Researcher: The target is a DUF1579 domain-containing protein from Chitinophaga.

Target sequence: MENNIQRLKVFEGIWQTKGTGRQEPVITVEGTDTYKWFPGGHFMEHWVDVKMGKEHMQALEMISYDPEKKQFFLQYWNNTGSMSAMHGTVEGNSWTFFSETERGTFTFSADGRQITGTWEQSEDGGKTWKPWMDMVLTKTA

Starting nanobody, numbered sequentially along the chain: QVQLVESGGGLVQAGGSLRLSCAASGFTYNSLLMYWYRQAPGKEREWVAAIYLLSGETEYADSVKGRFTISRDNAKNTVYLQMNSLKPEDTAVYYCYVGFNQHYWGQGTQVTVSA

In silico complex, binder last:
């Protein structure tokens, strides 16, 4: 019986990140996303180090798997003092991360070295979703 | 849960001034940016100004540069829009907005600038 946390292996490594907002002012994201296993292999660390427009954002995200819900659980802390949580699911090479107001859909390339995705927002509790930022991550290590 | 409440709208003659406020409650620091948008009758909602939460840097739409100033009072968890030298074309409902990782709109406050 396989541990579904091991699905996160596709993220492991260092990624060069580029993002572009869809609305004025156009906000760009440039920097690095790093994924590595926490000792023991039960959690994955995700470190964010990006410039977002005129702001430098640094964050830690810890990713776990809930076998009862069959979902990933993502806990997030950043350098503005914010903390939040999301859930995640995967089908094939496509990952969906979501909260009440945010949904991100990210797809791995066939060789696993590029991730493309879109962040969407909801103003009505998840009934409708509007794209607001496009992302490309390219594996560098 | 985040709630955004705008205030300070009203009727003003061209050349006058208003200050809008956006008070946030239930706020988490999930977003790096707070914005003002506006929507005139029959038009699409358009961006007016933005402020970065960490650096305090600001950006403005060309149509309002030099006339509008966005600012934040950290102690009050409130963002302001000081609008000077108002023109009839500034007439709109003004909305504050918090984005990135969470998306919340205020209910809006009407600004009407008479000739």
């Amino acid at each position: 019986m396989e541990n579904n946390i091991q699905r996160l292996k596709v993220f492991e490594g260092i990624w060069q990140t580029k993002g572009t907002g869809r609305q004025e002012p156009v906000i760009t994201v440039e920097g690095t996303d790093t994924y590595k296993w926490f000792p023991g292999g039960h959690f994955m660390e995700h470190w964010v180090d990006v410039k977002m427009g005129k702001e430098h954002m640094q964050a830690l995200e810890m990713i776990s798997y809930d076998p009862e819900k069959k979902q990933f659980f993502l806990q997030y802390w950043n350098n503005t003092g914010s903390m939040s949580a999301m859930h995640g699911t995967v089908e094939g090479n496509s990952w969906t991360f979501f909260s009440e107001t945010e949904r991100g859909t990210f797809t791995f390339s066939a060789d696993g070295r590029q991730i493309t995705g879109t962040w969407e927002q909801s103003e009505d509790g998840g009934k409708t979703w509007k794209p607001w930022m496009d992302m490309v991550l390219t594996k560098t290590a | 849960q985040v709630q955004l409440v705008e205030s300070g709208g009203g009727l003003v003659q061209a050349g006058g001034s208003l200050r809008l406020s956006c008070a946030a409650s239930g706020f988490t620091y999930n977003s790096l940016l707070m914005y003002w948008y506006r929507q005139a009758p029959g038009k699409e909602r358009e961006w007016v100004a933005a402020i970065y939460l960490l650096s305090g840097e600001t950006e403005y739409a060309d149509s309002v540069k030099g006339r509008f100033t966005i600012s934040r009072d950290n102690a009050k968890n409130t963002v302001y829009l000081q609008m000077n030298s108002l023109k009839p074309e500034d007439t709109a409902v003004y909305y504050c907005y918090v984005g990135f990782n969470q998306h919340y709109w205020g209910q809006g406050t009407q600004v009407t600038v008479s000739a």

Modeller: All the structures and binding changes here are computed predictions, not experimental observations.

Researcher: Would serine in place of Asn30 in CDR1, with tyrosine in place of Phe100 in CDR3, raise or lower binding?

Modeller: Lower it, the prediction says. Asn30 only grazes the target's Ser82, whereas serine lies against Thr80, Gly81 and Ser82 and makes hydrogen bonds involving the backbone. Tyrosine keeps phenylalanine's contact with the target's Met52 but loses Trp132. Neither replacement can be blamed individually, and the starting design remains the incumbent.

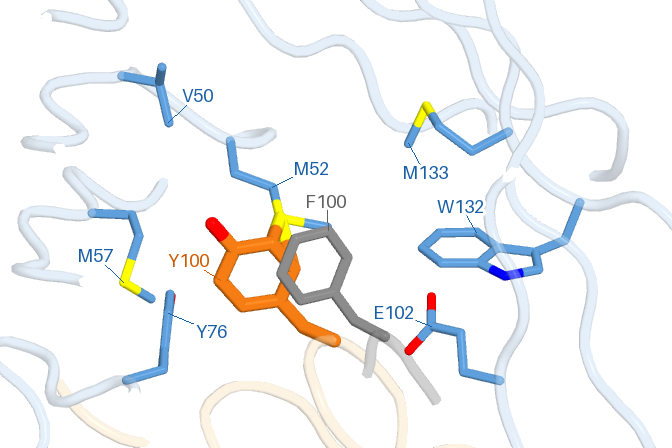
Tyrosine in place of Phe100 near the target's Met52 and Trp132, with the old side chain gray, the new one orange and target residues blue. In every panel, a dashed line is a polar contact in that particular model; the discussion ignores those that don't recur across predictions.

Researcher: Is leucine in place of Tyr52 in CDR2, with phenylalanine in place of Tyr104 in CDR3, a favourable change?

Modeller: No, it is predicted to be strongly unfavourable. Tyr52 rests on the target's Gly53, Lys54 and Glu55 and hydrogen-bonds to the Lys54 backbone, while Tyr104 touches the target's Thr101. Both replacements remove a hydroxyl, but the variant has no reliable modelled arrangement, so its contacts are unknown.

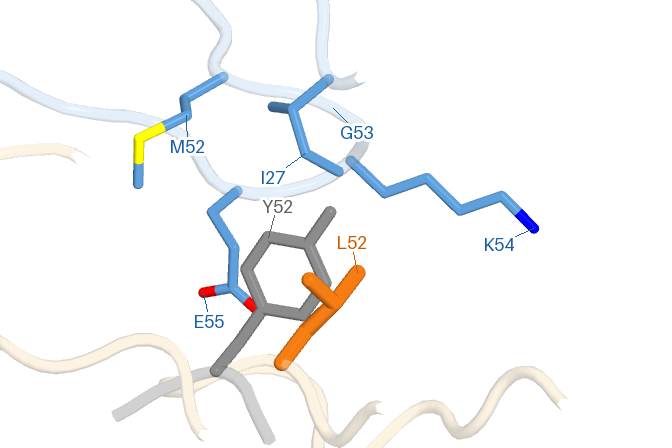
Leucine in place of Tyr52, with the target's Gly53, Lys54 and Glu55.

Researcher: Does phenylalanine in place of Leu32 in CDR1 make a better binder?

Modeller: Yes, by prediction it does. Leucine touches the target's Met52, Met57 and Thr80. Phenylalanine keeps those and adds Glu55 and Asn78, while the binder's Leu54 picks up the target's Asn79. The broad ring probably covers this patch more fully, and methionines are good partners for aromatic rings. This variant becomes the incumbent.

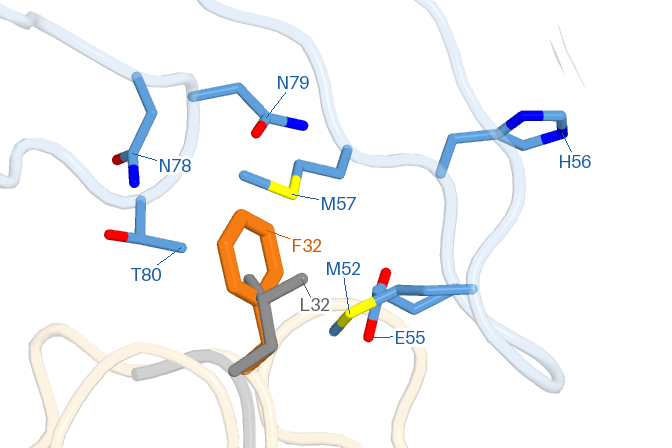
Phenylalanine in place of Leu32, among the target's Met52, Glu55, Met57, Asn78 and Thr80.

Researcher: What happens with valine in place of Phe100?

Modeller: Predicted binding stays about level. In the incumbent, the ring meets the target's Met52, Met57 and Trp132, while the smaller valine reaches only Met52. The ring's extra contacts apparently add little overall. With no gain, Phe100 stays.

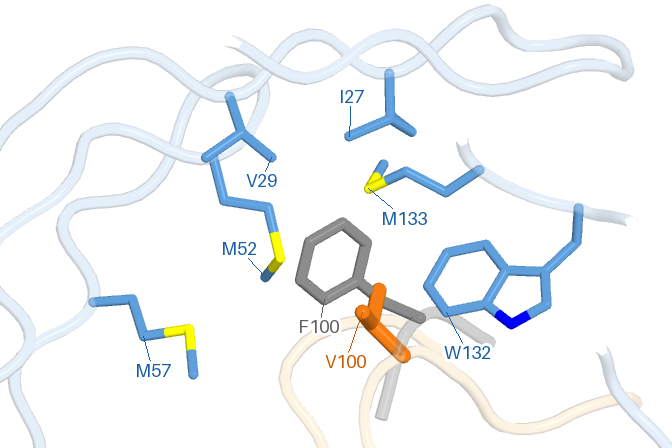
Valine in place of Phe100, near the target's Met52, Met57 and Trp132.

Researcher: Is threonine in place of Ser31 in CDR1 likely to be harmful?

Modeller: Yes, it is predicted to weaken binding, so serine stays. Threonine adds a methyl branch, but both residues merely brush the target's Thr80. The contacts don't explain the decline.

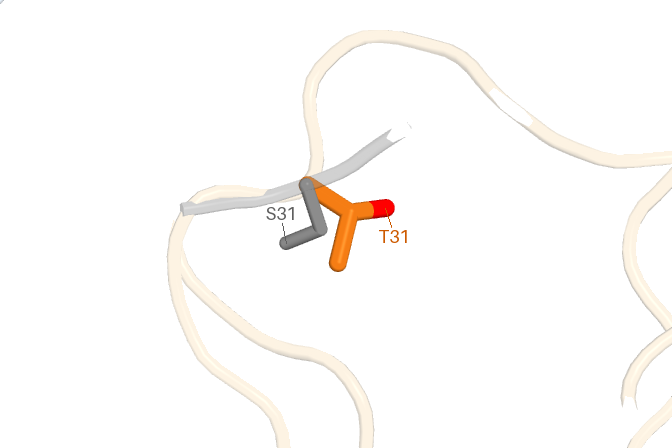
Threonine in place of Ser31, with no target residue close enough to be drawn.

Researcher: Would passing over leucine in place of His103 in CDR3 mean missing a better binder?

Modeller: No, computed binding declines. Histidine sits against the target's Gln121 and Trp132. Leucine keeps Gln121 but exchanges Trp132 for Glu123. A compact, polar ring may suit that glutamine and tryptophan better than a branched hydrocarbon does.

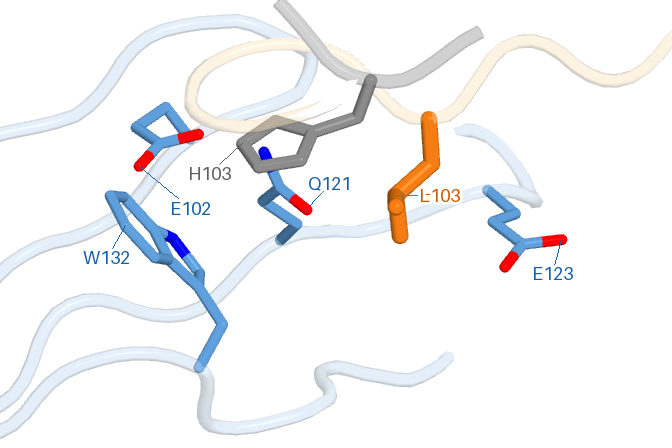
Leucine in place of His103, near the target's Gln121, Glu123 and Trp132.

Researcher: Would tyrosine in place of Ser55 in CDR2, together with tyrosine in place of His103, raise or lower binding?

Modeller: It is expected to lower it. Tyr55 keeps serine's backbone hydrogen bond to the target's Glu55 and also leans on that residue, to which the binder's Gly56 and Glu57 add backbone hydrogen bonds. However, the binder's Leu54 stops packing against that glutamate, Phe32 loses the target's Asn78, and Glu59 loses its salt bridge to the target's Lys54. Tyr103 retains the target's Gln121 but, like leucine, gives up Trp132. That shared loss is suggestive, although the two replacements can't be separated. The incumbent stands.

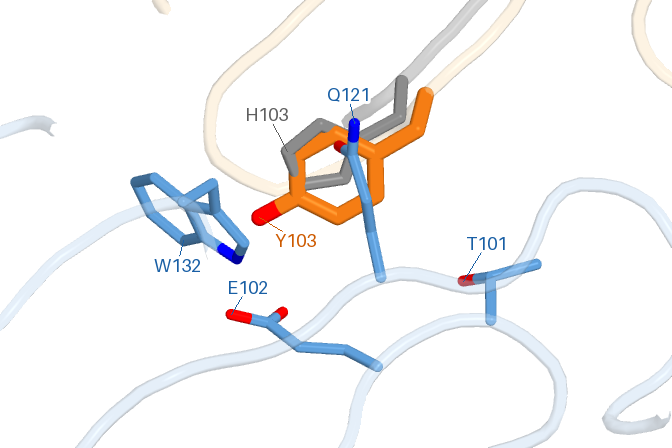
Tyrosine in place of His103, near the target's Gln121 and Trp132.

Researcher: Is glutamine in place of Glu59 in CDR2 favourable?

Modeller: It is about neutral in the prediction. Glutamate touches the target's Lys54 and forms a salt bridge with it, while uncharged glutamine keeps only the contact. The bridge seems worth little, perhaps because water competes for surface charges. Glu59 stays.

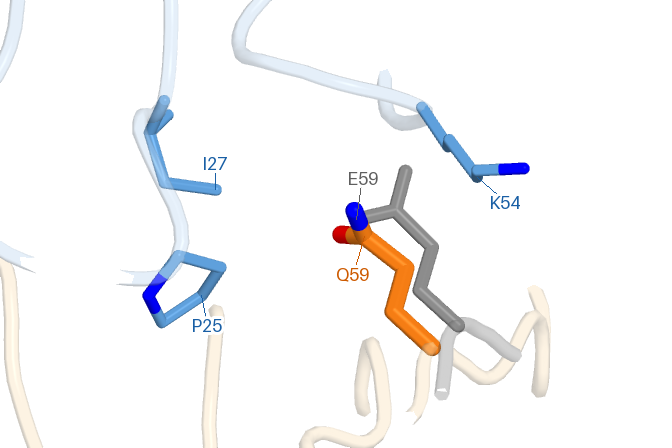
Glutamine in place of Glu59, near the target's Pro25, Ile27 and Lys54.

Researcher: Does isoleucine in place of Phe32 make a better binder?

Modeller: No, a worse one by prediction. Isoleucine holds only the target's Met57, giving up Met52, Glu55, Asn78 and Thr80, and the binder's Leu54 loses the target's Asn79. The binder's Tyr29 gains contact with the target's Ser82, and Ser55 gains a hydrogen bond to Glu55, apparently without compensating. Both leucine and isoleucine trail phenylalanine, suggesting that the ring's reach matters beyond simple hydrophobicity.

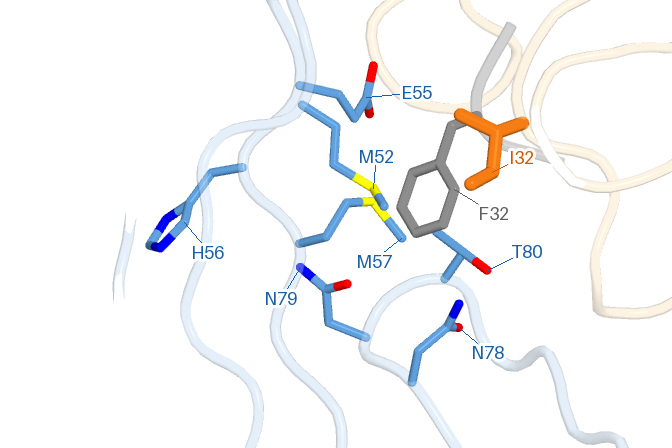
Isoleucine in place of Phe32, near the target's Met52, Glu55, Met57, Asn78 and Thr80.

Researcher: What happens with arginine in place of Tyr52?

Modeller: Predicted binding deteriorates sharply, and the variant can't be placed on the target with confidence. This replacement comes alone, so it points to Tyr52 itself. Its flat ring and backbone-directed hydrogen bond probably anchor the binder along the target's Gly53 to Glu55, a job that long, flexible arginine seems unable to do. That also fits the earlier variant with leucine here.

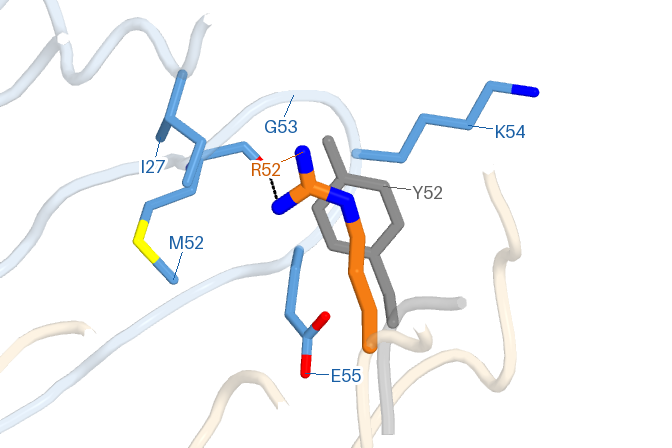
Arginine in place of Tyr52, with the target's Gly53, Lys54 and Glu55.

Researcher: Is methionine in place of Glu59 likely to be harmful?

Modeller: No, it is predicted to be roughly neutral. Methionine leaves the target's Lys54 for the nonpolar Pro25 and Ile27, and the binder's Glu57 swaps its packing on that lysine for a salt bridge. The binder's Gln1 and Asn101 gain hydrogen bonds to the target's Glu100 and Tyr76, respectively, while Phe32 loses the target's Glu55 and Leu54 loses Asn79. Gains and losses seem to cancel, so the incumbent stands.

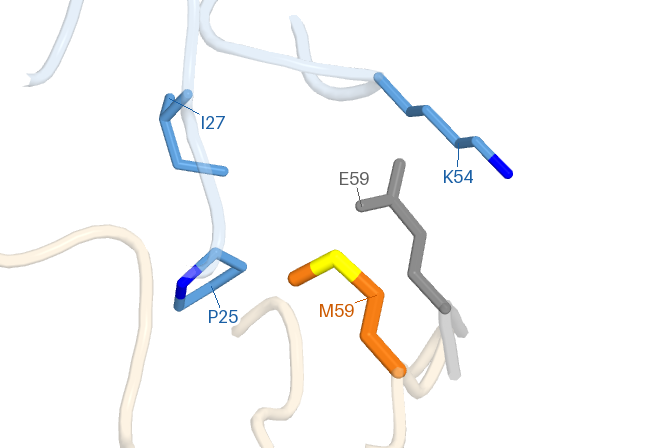
Methionine in place of Glu59, near the target's Pro25, Ile27 and Lys54.

Researcher: Would passing over valine in place of Leu53 in CDR2, with aspartate in place of Phe100, mean missing a better binder?

Modeller: Yes, the pair is predicted to bind better and becomes the incumbent. Valine, like leucine, only skims the target's Glu55. Aspartate keeps the target's Met52 but loses Met57 and Trp132. The binder's His103 now touches the target's Thr101 and makes a backbone hydrogen bond to it, while Phe32 loses the target's Met52 and Leu54 loses Asn79. CDR3 may be settling differently, but the contacts offer no clear explanation, and neither replacement can take the credit alone.

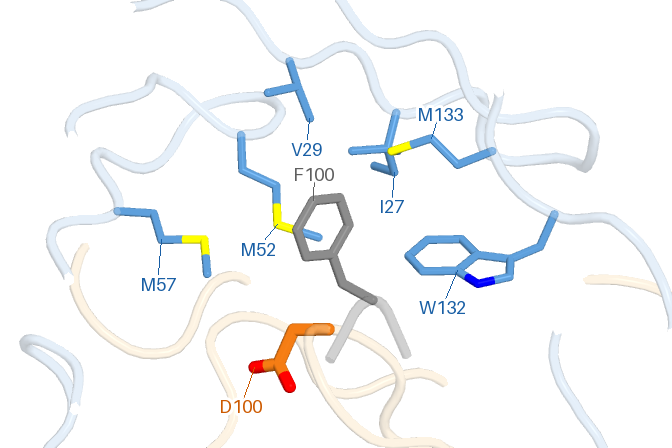
Aspartate in place of Phe100, near the target's Met52, Met57 and Trp132.

Researcher: Would arginine in place of Asn101 in CDR3 raise or lower binding?

Modeller: Raise it, according to the prediction. Asparagine touches the target's Tyr76 and hydrogen-bonds to Ser84. Arginine preserves both, adds contact with Met86 and forms a salt bridge with Glu61. Its length probably lets it lie along the tyrosine and methionine while bringing a positive charge to the glutamate. This is the new incumbent.

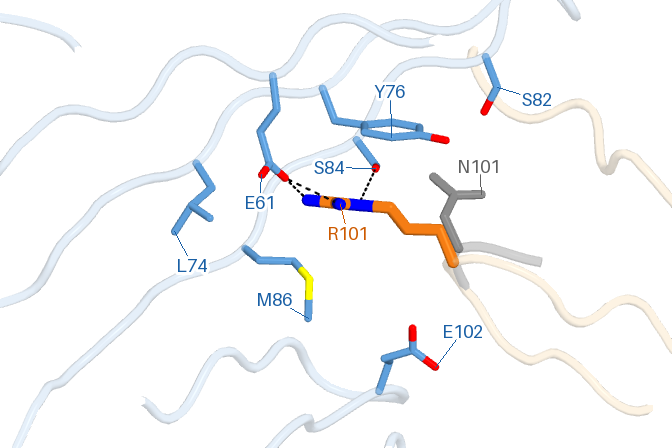
Arginine in place of Asn101, among the target's Glu61, Tyr76, Ser84 and Met86.

Researcher: Is lysine in place of Asn30 favourable?

Modeller: It is predicted to make little difference. In the incumbent, Asn30 rests on the target's Thr80, hydrogen-bonding both through its own backbone and to the threonine's. Lysine keeps the contact and the first bond, and trades the second for a backbone hydrogen bond to the target's Ser82. Its charge finds no partner, and the exchange looks even. Asn30 stays.

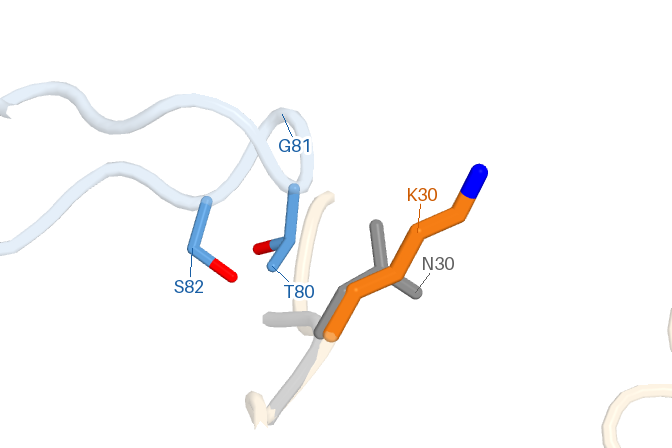
Lysine in place of Asn30, beside the target's Thr80, Gly81 and Ser82.

Researcher: Does alanine in place of Ser31 make a better binder?

Modeller: No, computed binding is much the same. Either residue is only just in contact with the target's Thr80. The binder's Phe32 trades the target's Asn78 and Asn79 for Met52 and His56, and Leu54 loses its backbone hydrogen bond to the target's Glu55. Serine stays, though its hydroxyl appears dispensable. Given the threonine result, small size may matter more.

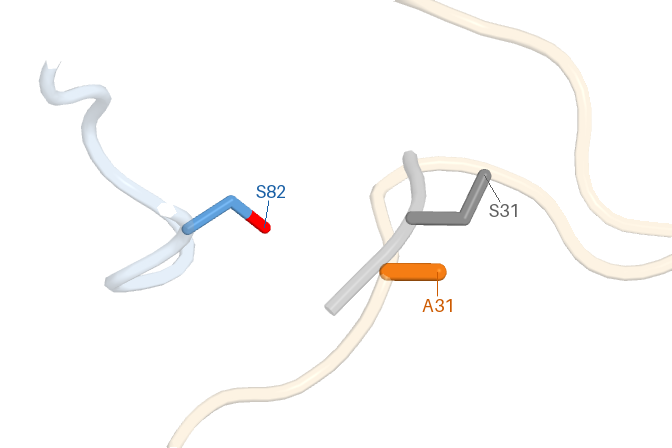
Alanine in place of Ser31, near the target's Ser82.

Researcher: What happens with glutamine in place of Glu59 in the present incumbent?

Modeller: Predicted binding again stays about level. This time glutamine loses both the salt bridge and the contact with the target's Lys54, and only grazes Pro25 and Ile27. That pairing again looks optional, and the incumbent is unchanged.

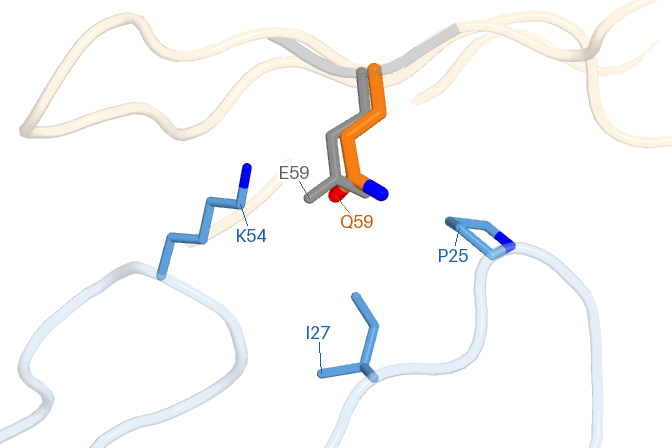
Glutamine in place of Glu59, with the target's Pro25, Ile27 and Lys54.

Researcher: Which design is best overall?

Modeller: The one carrying Phe32, Val53, Asp100 and Arg101. It is predicted to bind far better than the starting nanobody, and its interface is modelled with confidence.

Final sequence: QVQLVESGGGLVQAGGSLRLSCAASGFTYNSFLMYWYRQAPGKEREWVAAIYVLSGETEYADSVKGRFTISRDNAKNTVYLQMNSLKPEDTAVYYCYVGDRQHYWGQGTQVTVSA

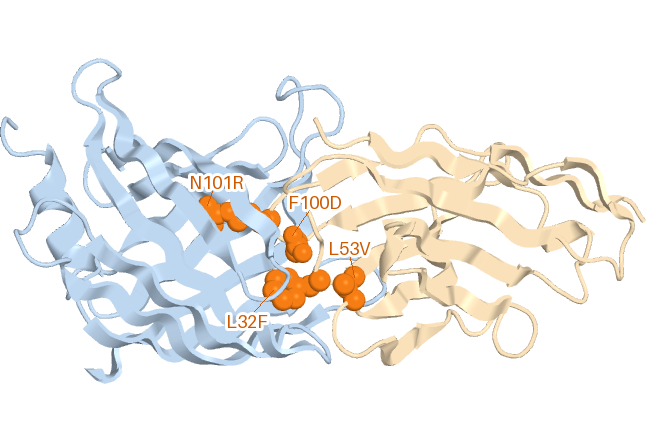
The whole final complex, with the target pale blue, the binder pale orange and the side chains that differ from the start as orange spheres.

Researcher: What does this target want from a binder?

Modeller: The predictions favour tyrosine at binder position 52, against the target's Gly53 to Glu55, and a broad aromatic ring at 32, across the target's Glu55, Met57, Asn78 and Thr80. In CDR3 they favour a long, positive side chain at 101 that reaches the target's Glu61 while touching Tyr76 and Met86, and histidine at 103 against the target's Gln121 and Trp132.

Binder position 100 seems not to need a ring, although aspartate's predicted benefit appears only alongside Val53. Position 59 tolerates glutamine or methionine, 30 accepts lysine, and 31 accepts alanine. The predictions argue against branched aliphatic residues at 32, leucine at 103, threonine at 31 and, most strongly, giving up Tyr52.